# Editing a minibinder against an MmcQ-like protein

The starting design is an 85-residue helical minibinder that lays its first helix across the target, an MmcQ-like protein, with support from its second and third helices. All structures and outcomes here are model predictions, untested by experiment.

Target sequence: MTRDEVIAWCLAQPGAVETYPFGEHVLVVKVTGKAFAYIGFAENSIALRCGVTAEEAAAVRARHPDAMRPMGYQSRHGWNTITLDSSIPDAELQELLAASYDHARS

Starting design: SKLLEEQVEKIVEAIFIKAYFLKKENISEEEKKSELYKFTIDLIKKNGFQEYKEEIIKKLEEVAKEEGVDKDLLNLMKKAVKDVQ

Predicted starting complex, target first:
């Protein structure tokens, strides 16, 4: 999935809101006032919540160690940064997006 | 209180998230420092948290220790908090 496809997917979700709380270079998609995707325009990457703990996030990124890394300062809360280099199958990336969306809604 | 702790935590999280994305921007180090300083002050003012500076500073130090944050970055954040009117 490209960055534009990720944005389209996120904004199509029920209750999704497009926000820019950190300025124009970062799209933060929220639901119920909680972020579920950070989309930086300065690089070809996104940040998603892959669990609620650092351990859960590490388990997820271990499946794609070249494309995924801990989100700086947020990894303890389950956030990973994902490079959009097409190495992650689209279906798996959509599952990660859906899981992050569900975390924000719970 | 538990509600106060949650609000302080969210403010501190936002400060670190701003710092994370500023690292990615193609601007000078001086501009990154200025943007983080301004963001931190504005964030505290917008949320009405001027009276909780000590709680915010304590949480900044805690997160910085956990994440291994550069001392100069931590000091910039703390200076911004102290300078809020």
């Amino acid at each position: 999935m490209t960055r534009d496809e990720v944005i389209a997917w996120c904004l199509a979700q029920p209750g999704a809101v497009e926000t820019y709380p950190f300025g124009e270079h970062v799209l933060v998609v929220k639901v119920t006032g909680k972020a579920f995707a950070y989309i930086g325009f300065a690089e070809n990457s996104i940040a998603l919540r892959c669990g609620v703990t650092a351990e859960e996030a590490a388990a997820v990124r271990a499946r794609h160690p070249d494309a995924m890394r801990p989100m700086g300062y947020q990894s303890r809360h389950g956030w990973n940064t994902i490079t959009l280099d097409s190495s992650i199958p689209d279906a798996e990336l959509q599952e990660l997006l859906a899981a992050s969306y569900d975390h924000a809604r719970s | 209180s538990k509600l106060l702790e949650e609000q302080v935590e969210k403010i501190v999280e936002a400060i670190f998230i701003k710092a994370y994305f500023l690292k990615k921007e193609n601007i000078s180090e001086e501009e990154k420092k200025s943007e983080l300083y301004k963001f931190t002050i504005d964030l505290i003012k917008k949320n009405g948290f001027q009276e909780y500076k000590e709680e915010i500073i304590k949480k900044l130090e805690e997160v910085a220790k956990e994440e291994g944050v550069d001392k100069d970055l931590l000091n910039l954040m703390k200076k911004a908090v102290k300078d809020v009117q």

On the binder's first helix, Ile17, Tyr20 and Phe21 meet a largely hydrophobic target surface that includes Phe22, Val26, Tyr38 and Met71. The third helix lies beside target Tyr73 and Arg76. Each mutant is made from, and compared with, the working design, meaning the best so far.

## E13D

Problem: Binder Glu13, in the first helix, hydrogen-bonds to target His77. What happens when it is shortened to aspartate?

Solution: Computed binding goes up, and E13D is carried forward. Asp13 keeps the hydrogen bond and adds a salt bridge to target Arg76, as does binder Glu9. The shorter side chain probably places its charge better beside the arginine.

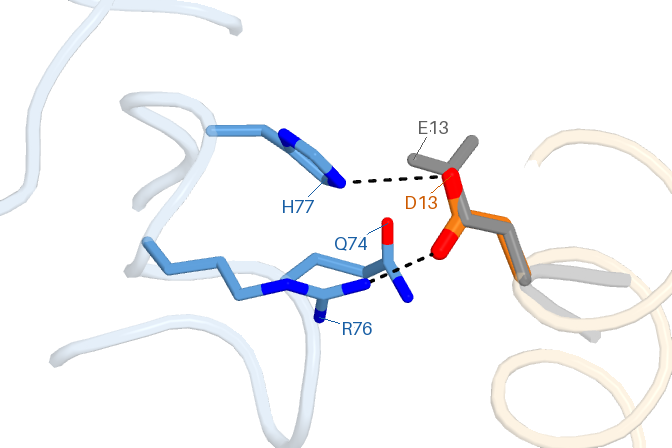
E13D near target Gln74, Arg76 and His77, with the old side chain gray, the new one orange and target residues blue. Dashes in these pictures mark polar contacts in a single prediction; only those that persist from model to model count as bonds in the text.

## I17W

Problem: Binder Ile17 sits against target Phe22, Tyr38 and Gln74. How does tryptophan fare here?

Solution: Predicted binding is sharply reduced, so Ile17 stays. Tryptophan additionally reaches target Ala47, Met71 and Trp79, but binder Glu9, Asp13 and Phe21 lose their respective contacts with target Arg76, His77 and Met71. The bulky ring likely pushes neighbouring interactions out of place.

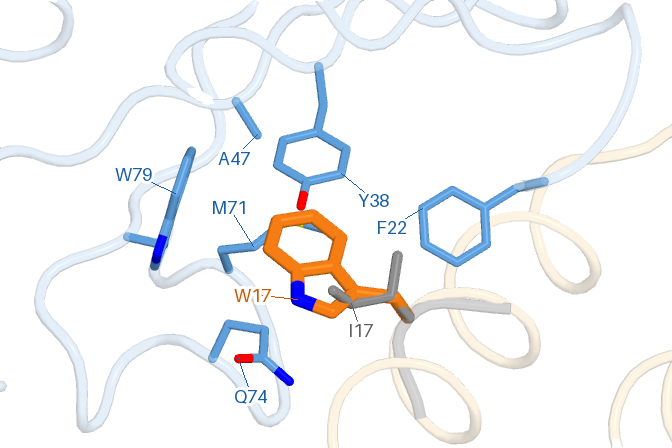
I17W among target Phe22, Tyr38, Ala47, Met71, Gln74 and Trp79.

## A14M

Problem: Ala14, on the binder's first helix, touches target Phe22. What does a longer methionine do?

Solution: Predicted binding is essentially unchanged, and alanine is retained. Methionine meets the same ring and finds no new partner, which suggests that the extra length adds little.

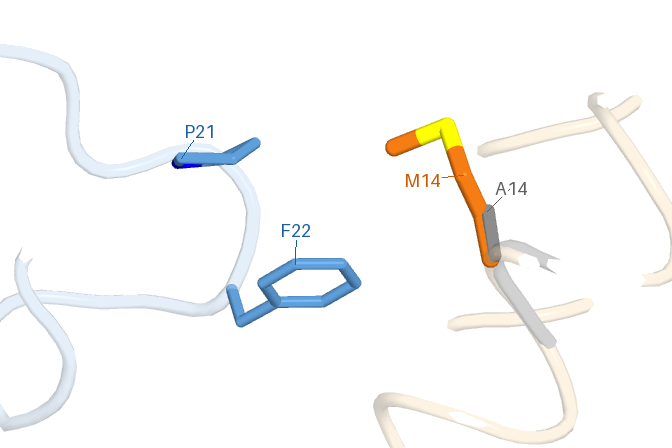
A14M beside target Pro21 and Phe22.

## E66I

Problem: Binder Glu66, in the third helix, forms a salt bridge with target Arg76. What follows from substituting isoleucine?

Solution: The edit is predicted to boost binding and joins the working design. Ile66 has no lasting target contact. Binder Val63 now meets target Tyr73, while binder Phe16 and Tyr20 lose that ring and Asp13 loses its hydrogen bond to target His77. These shifts do not readily explain the gain.

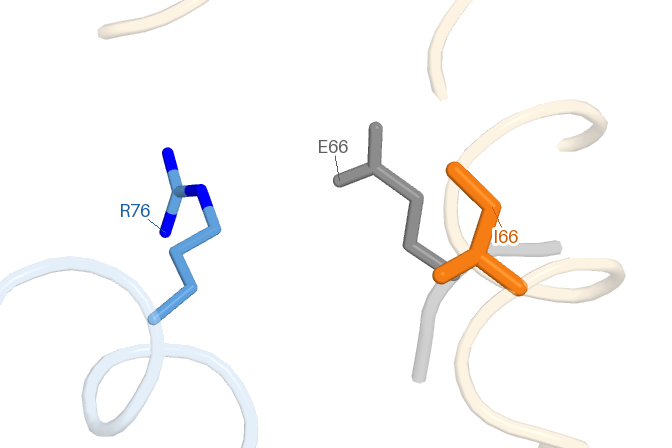
E66I near target Arg76.

## D13T+I17S+V63Y

Problem: Binder Asp13 contacts target Gln74 and Arg76, Ile17 meets target Phe22, Tyr38 and Gln74, and Val63 touches target Tyr73. What if they become threonine, serine and tyrosine?

Solution: Computed binding goes down steeply, and the mutant is dropped. No reliable bound arrangement emerges. Removing both a charge and a central hydrophobic side chain is a plausible cause, though the edits' effects cannot be separated.

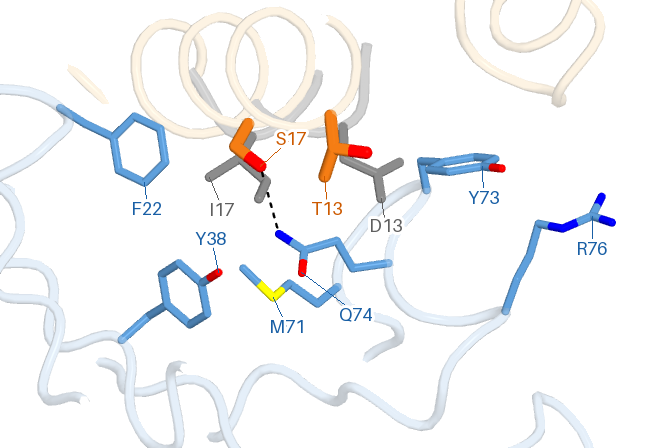
I17S and D13T with target Phe22, Tyr38, Met71, Tyr73, Gln74 and Arg76.

## A14L+F21H+V63F

Problem: Binder Ala14 grazes target Phe22, Phe21 lies against target Val26, Tyr38 and Met71, and Val63 meets target Tyr73. How do leucine, histidine and phenylalanine compare?

Solution: Together they are predicted to diminish binding greatly, and none is kept. The mutant's placement on the target is uncertain. Polar histidine may suit the hydrophobic patch poorly, but either of the other edits could be responsible.

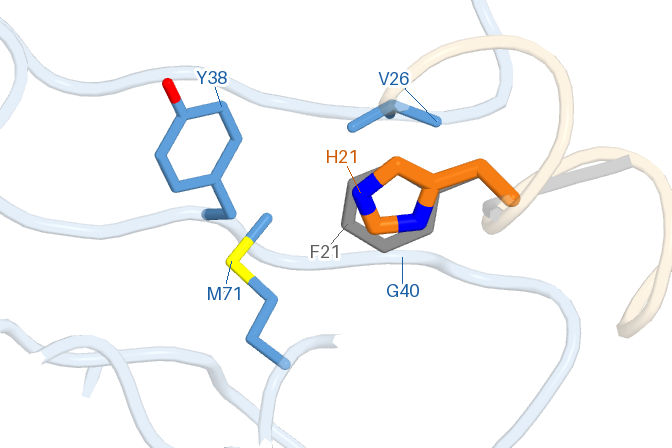
F21H, overlaid on the earlier design's pose, with target Val26, Tyr38, Gly40 and Met71.

## F39W

Problem: Binder Phe39 reaches from the second helix to target Phe22. What is the effect of tryptophan's larger ring system?

Solution: Predicted binding is reduced, so Phe39 remains. Tryptophan still touches target Phe22, and binder Phe16 regains target Tyr73. The contacts leave the decline unexplained, although space here may be tight.

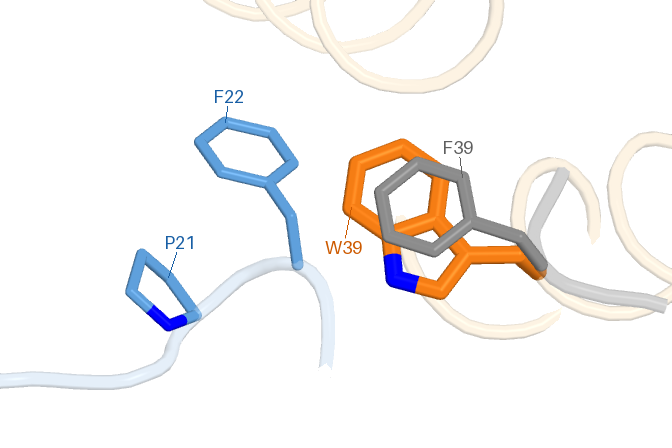
F39W beside target Pro21 and Phe22.

## E51G

Problem: Glu51 lies in a binder loop and has no persistent target contact. Does changing it to glycine matter?

Solution: Computed binding stays about level, and the edit is left out. Glycine finds no partner either, so this position probably has little bearing on the interface.

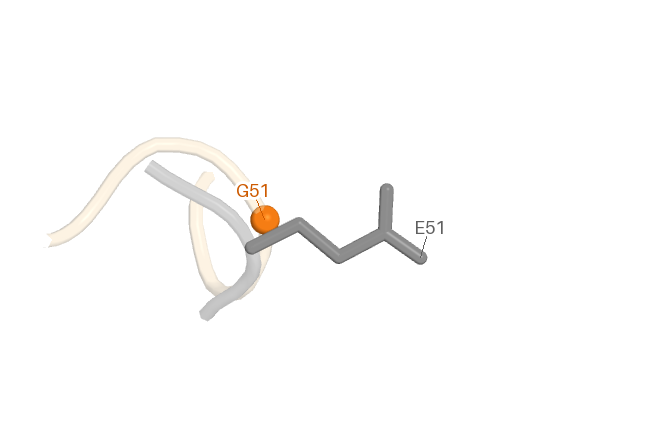
E51G, with no target residue near enough to draw.

## D13G

Problem: Binder Asp13 rests against target Gln74 and pairs with target Arg76. What happens with glycine, which has no side chain?

Solution: The edit is predicted to diminish binding, and Asp13 stays. Glycine only brushes Gln74, and the salt bridges to Arg76 from binder positions 9 and 13 both vanish. This supports the idea that the aspartate's charge is useful.

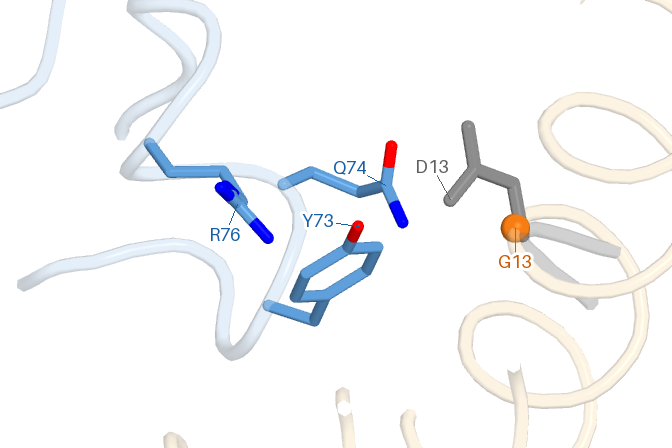
D13G near target Tyr73, Gln74 and Arg76.

## V69A

Problem: Binder Val69, in a loop, touches target Tyr73 in the starting design but has no stable contact in the working design. What does trimming it to alanine do?

Solution: Predicted binding is about the same, and valine is retained. Ala69 skims target Tyr73, while binder Glu9 hydrogen-bonds to target His77, Phe16 meets target Tyr73 and Val63 touches target Arg76. These rearrangements apparently bring no net benefit.

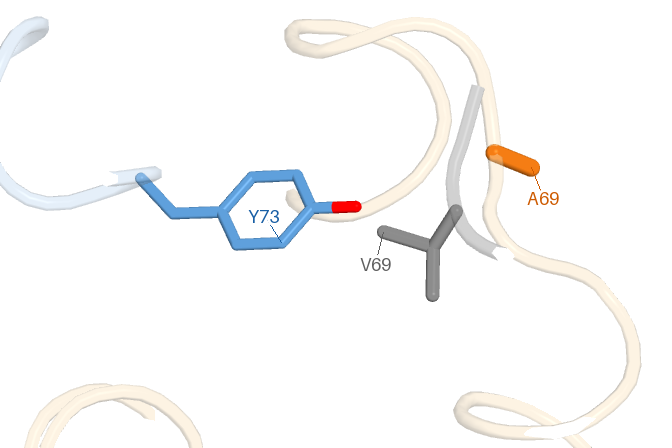
V69A near target Tyr73.

## F21I

Problem: Binder Phe21 covers target Val26, Tyr38 and Met71. How does branched isoleucine compare with the ring?

Solution: Predicted binding is effectively unchanged, so the working design keeps Phe21. Isoleucine contacts target Phe22, Val26 and Phe41. Binder Tyr20 gains target Phe41 and a hydrogen bond to the backbone of target Pro70, while binder Lys24 loses its pairing with target Glu43. The gains and losses may cancel.

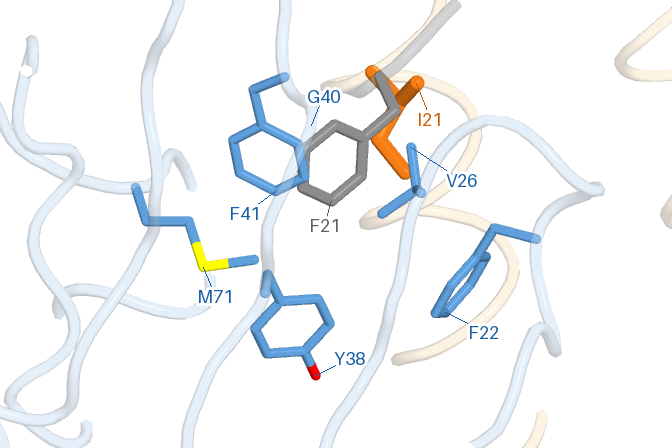
F21I among target Phe22, Val26, Tyr38, Gly40, Phe41 and Met71.

## F39Y

Problem: Binder Phe39 leans on target Phe22. What comes of adding a hydroxyl to make tyrosine?

Solution: Computed binding goes down, and the edit is discarded. The Phe22 contact persists, but the hydroxyl gains no hydrogen bond to the target. Taken with F39W, this suggests a site that disfavors larger or more polar rings.

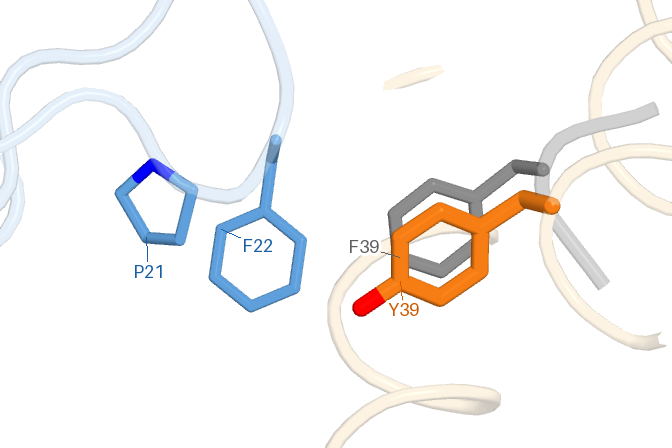
F39Y beside target Pro21 and Phe22.

## K18Y

Problem: Lys18, in the binder's first helix, lies along target Phe22 and hydrogen-bonds to its backbone. What if it becomes tyrosine?

Solution: Predicted binding is reduced, and Lys18 stays. Tyrosine still touches Phe22 and both contacts and hydrogen-bonds to target His25. However, the backbone bond disappears, and binder Asp13 loses target Gln74. Flexible lysine probably reaches the backbone in a way the rigid ring cannot.

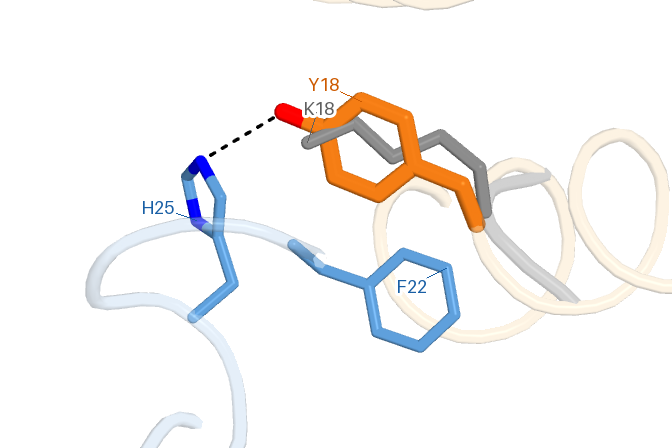
K18Y with target Phe22 and His25.

## Y20W

Problem: Binder Tyr20 lies over target Met71 and Gly72 and hydrogen-bonds to target Thr81. How does tryptophan perform in its place?

Solution: This mutant is predicted to diminish binding and is set aside. Tryptophan touches Met71 and Thr81 but loses Gly72 and the hydrogen bond. Binder Lys24 is no longer close to the like charge of target Arg69, yet that relief seems too small to offset losing tyrosine's hydroxyl and fit.

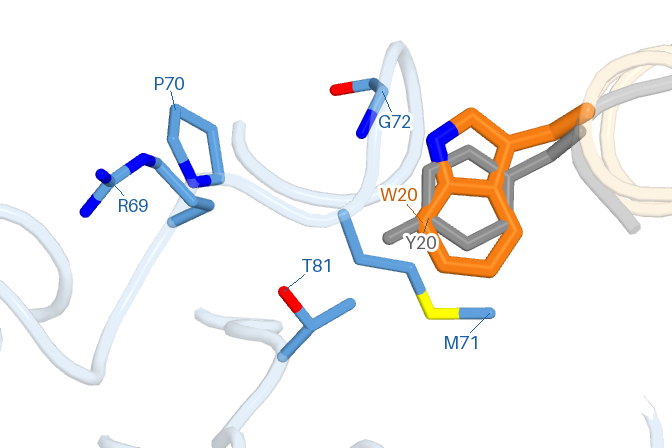
Y20W with target Arg69, Pro70, Met71, Gly72 and Thr81.

## A14L+E25H+E67W

Problem: Binder Ala14 lightly touches target Phe22, loop residue Glu25 meets target His25, and third-helix Glu67 rests on target Tyr73. What do leucine, histidine and tryptophan do at these positions?

Solution: Computed binding goes down, leaving the working design as it is. Leu14 meets target Phe22 more fully, and the other new residues keep the same partners. The contacts reveal neither a cause nor which edit matters.

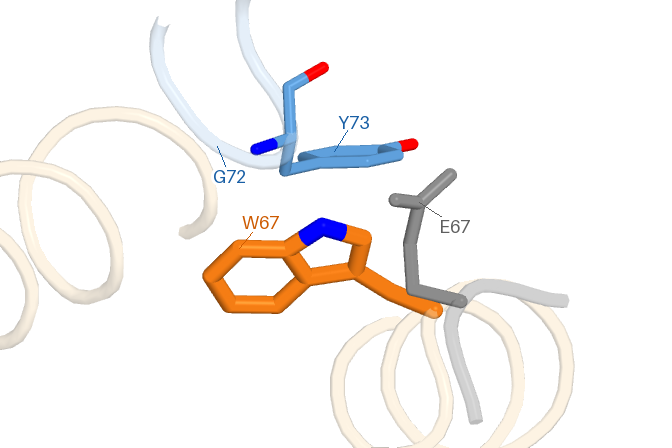
E67W beside target Gly72 and Tyr73.

## A14Q+F21Y+E25L

Problem: Binder Ala14 grazes target Phe22, Phe21 contacts target Val26, Tyr38 and Met71, and Glu25 touches target His25. What do glutamine, tyrosine and leucine do at these positions?

Solution: Predicted binding is improved, and all three edits are kept. Gln14 makes fuller contact with target Phe22, Tyr21 keeps the same hydrophobic partners, and Leu25 rests against target His25. A closer fit around these target rings may help, but no single edit can take the credit.

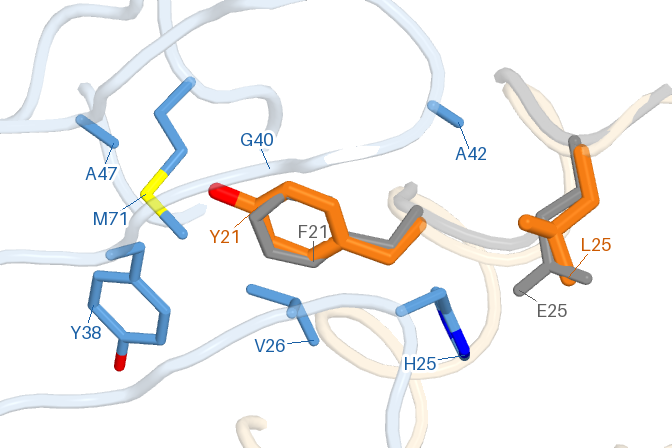
F21Y and E25L with target His25, Val26, Tyr38, Gly40, Ala42, Ala47 and Met71.

## E13D+A14Q+F21Y+E25L+E66I

The best design overall combines these edits. Its predicted binding is greatly improved over the start, and its interface is modelled with confidence.

Final design: SKLLEEQVEKIVDQIFIKAYYLKKLNISEEEKKSELYKFTIDLIKKNGFQEYKEEIIKKLEEVAKIEGVDKDLLNLMKKAVKDVQ

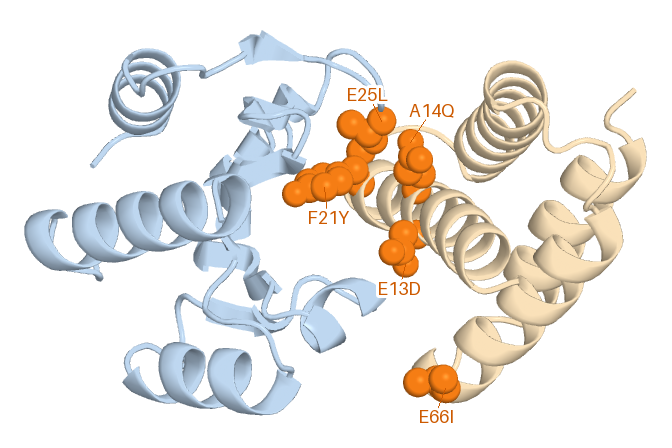
The final complex, with the target pale blue, the binder pale orange and side chains that differ from the start as orange spheres.

## What this target wants from a binder

The predictions favor an interface carried by the binder's first helix. Position 17 suits a medium-sized hydrophobic residue, with isoleucine nestled among target Phe22, Tyr38, Met71 and Gln74. Position 21 suits a largely hydrophobic side chain: phenylalanine and isoleucine perform similarly, and tyrosine is favored in combination with Gln14 and Leu25. From the second helix, Phe39 backs up the contact with target Phe22.

Around this core, the predictions favor well-placed polar groups. These are a short acid at binder position 13 for target Arg76, lysine at 18 for the backbone of target Phe22, and tyrosine at 20 for target Thr81. Not every salt bridge is worth keeping, since isoleucine is preferred to glutamate at binder position 66.

The edits to avoid are tryptophan at binder positions 17, 20 or 39, tyrosine at 18 or 39, and glycine at 13. Serine at 17, histidine at 21 and aromatic rings at 63 are also suspect, though they appear only alongside other edits. Touching more of the target is no guarantee of stronger predicted binding, particularly when added bulk costs an existing hydrogen bond.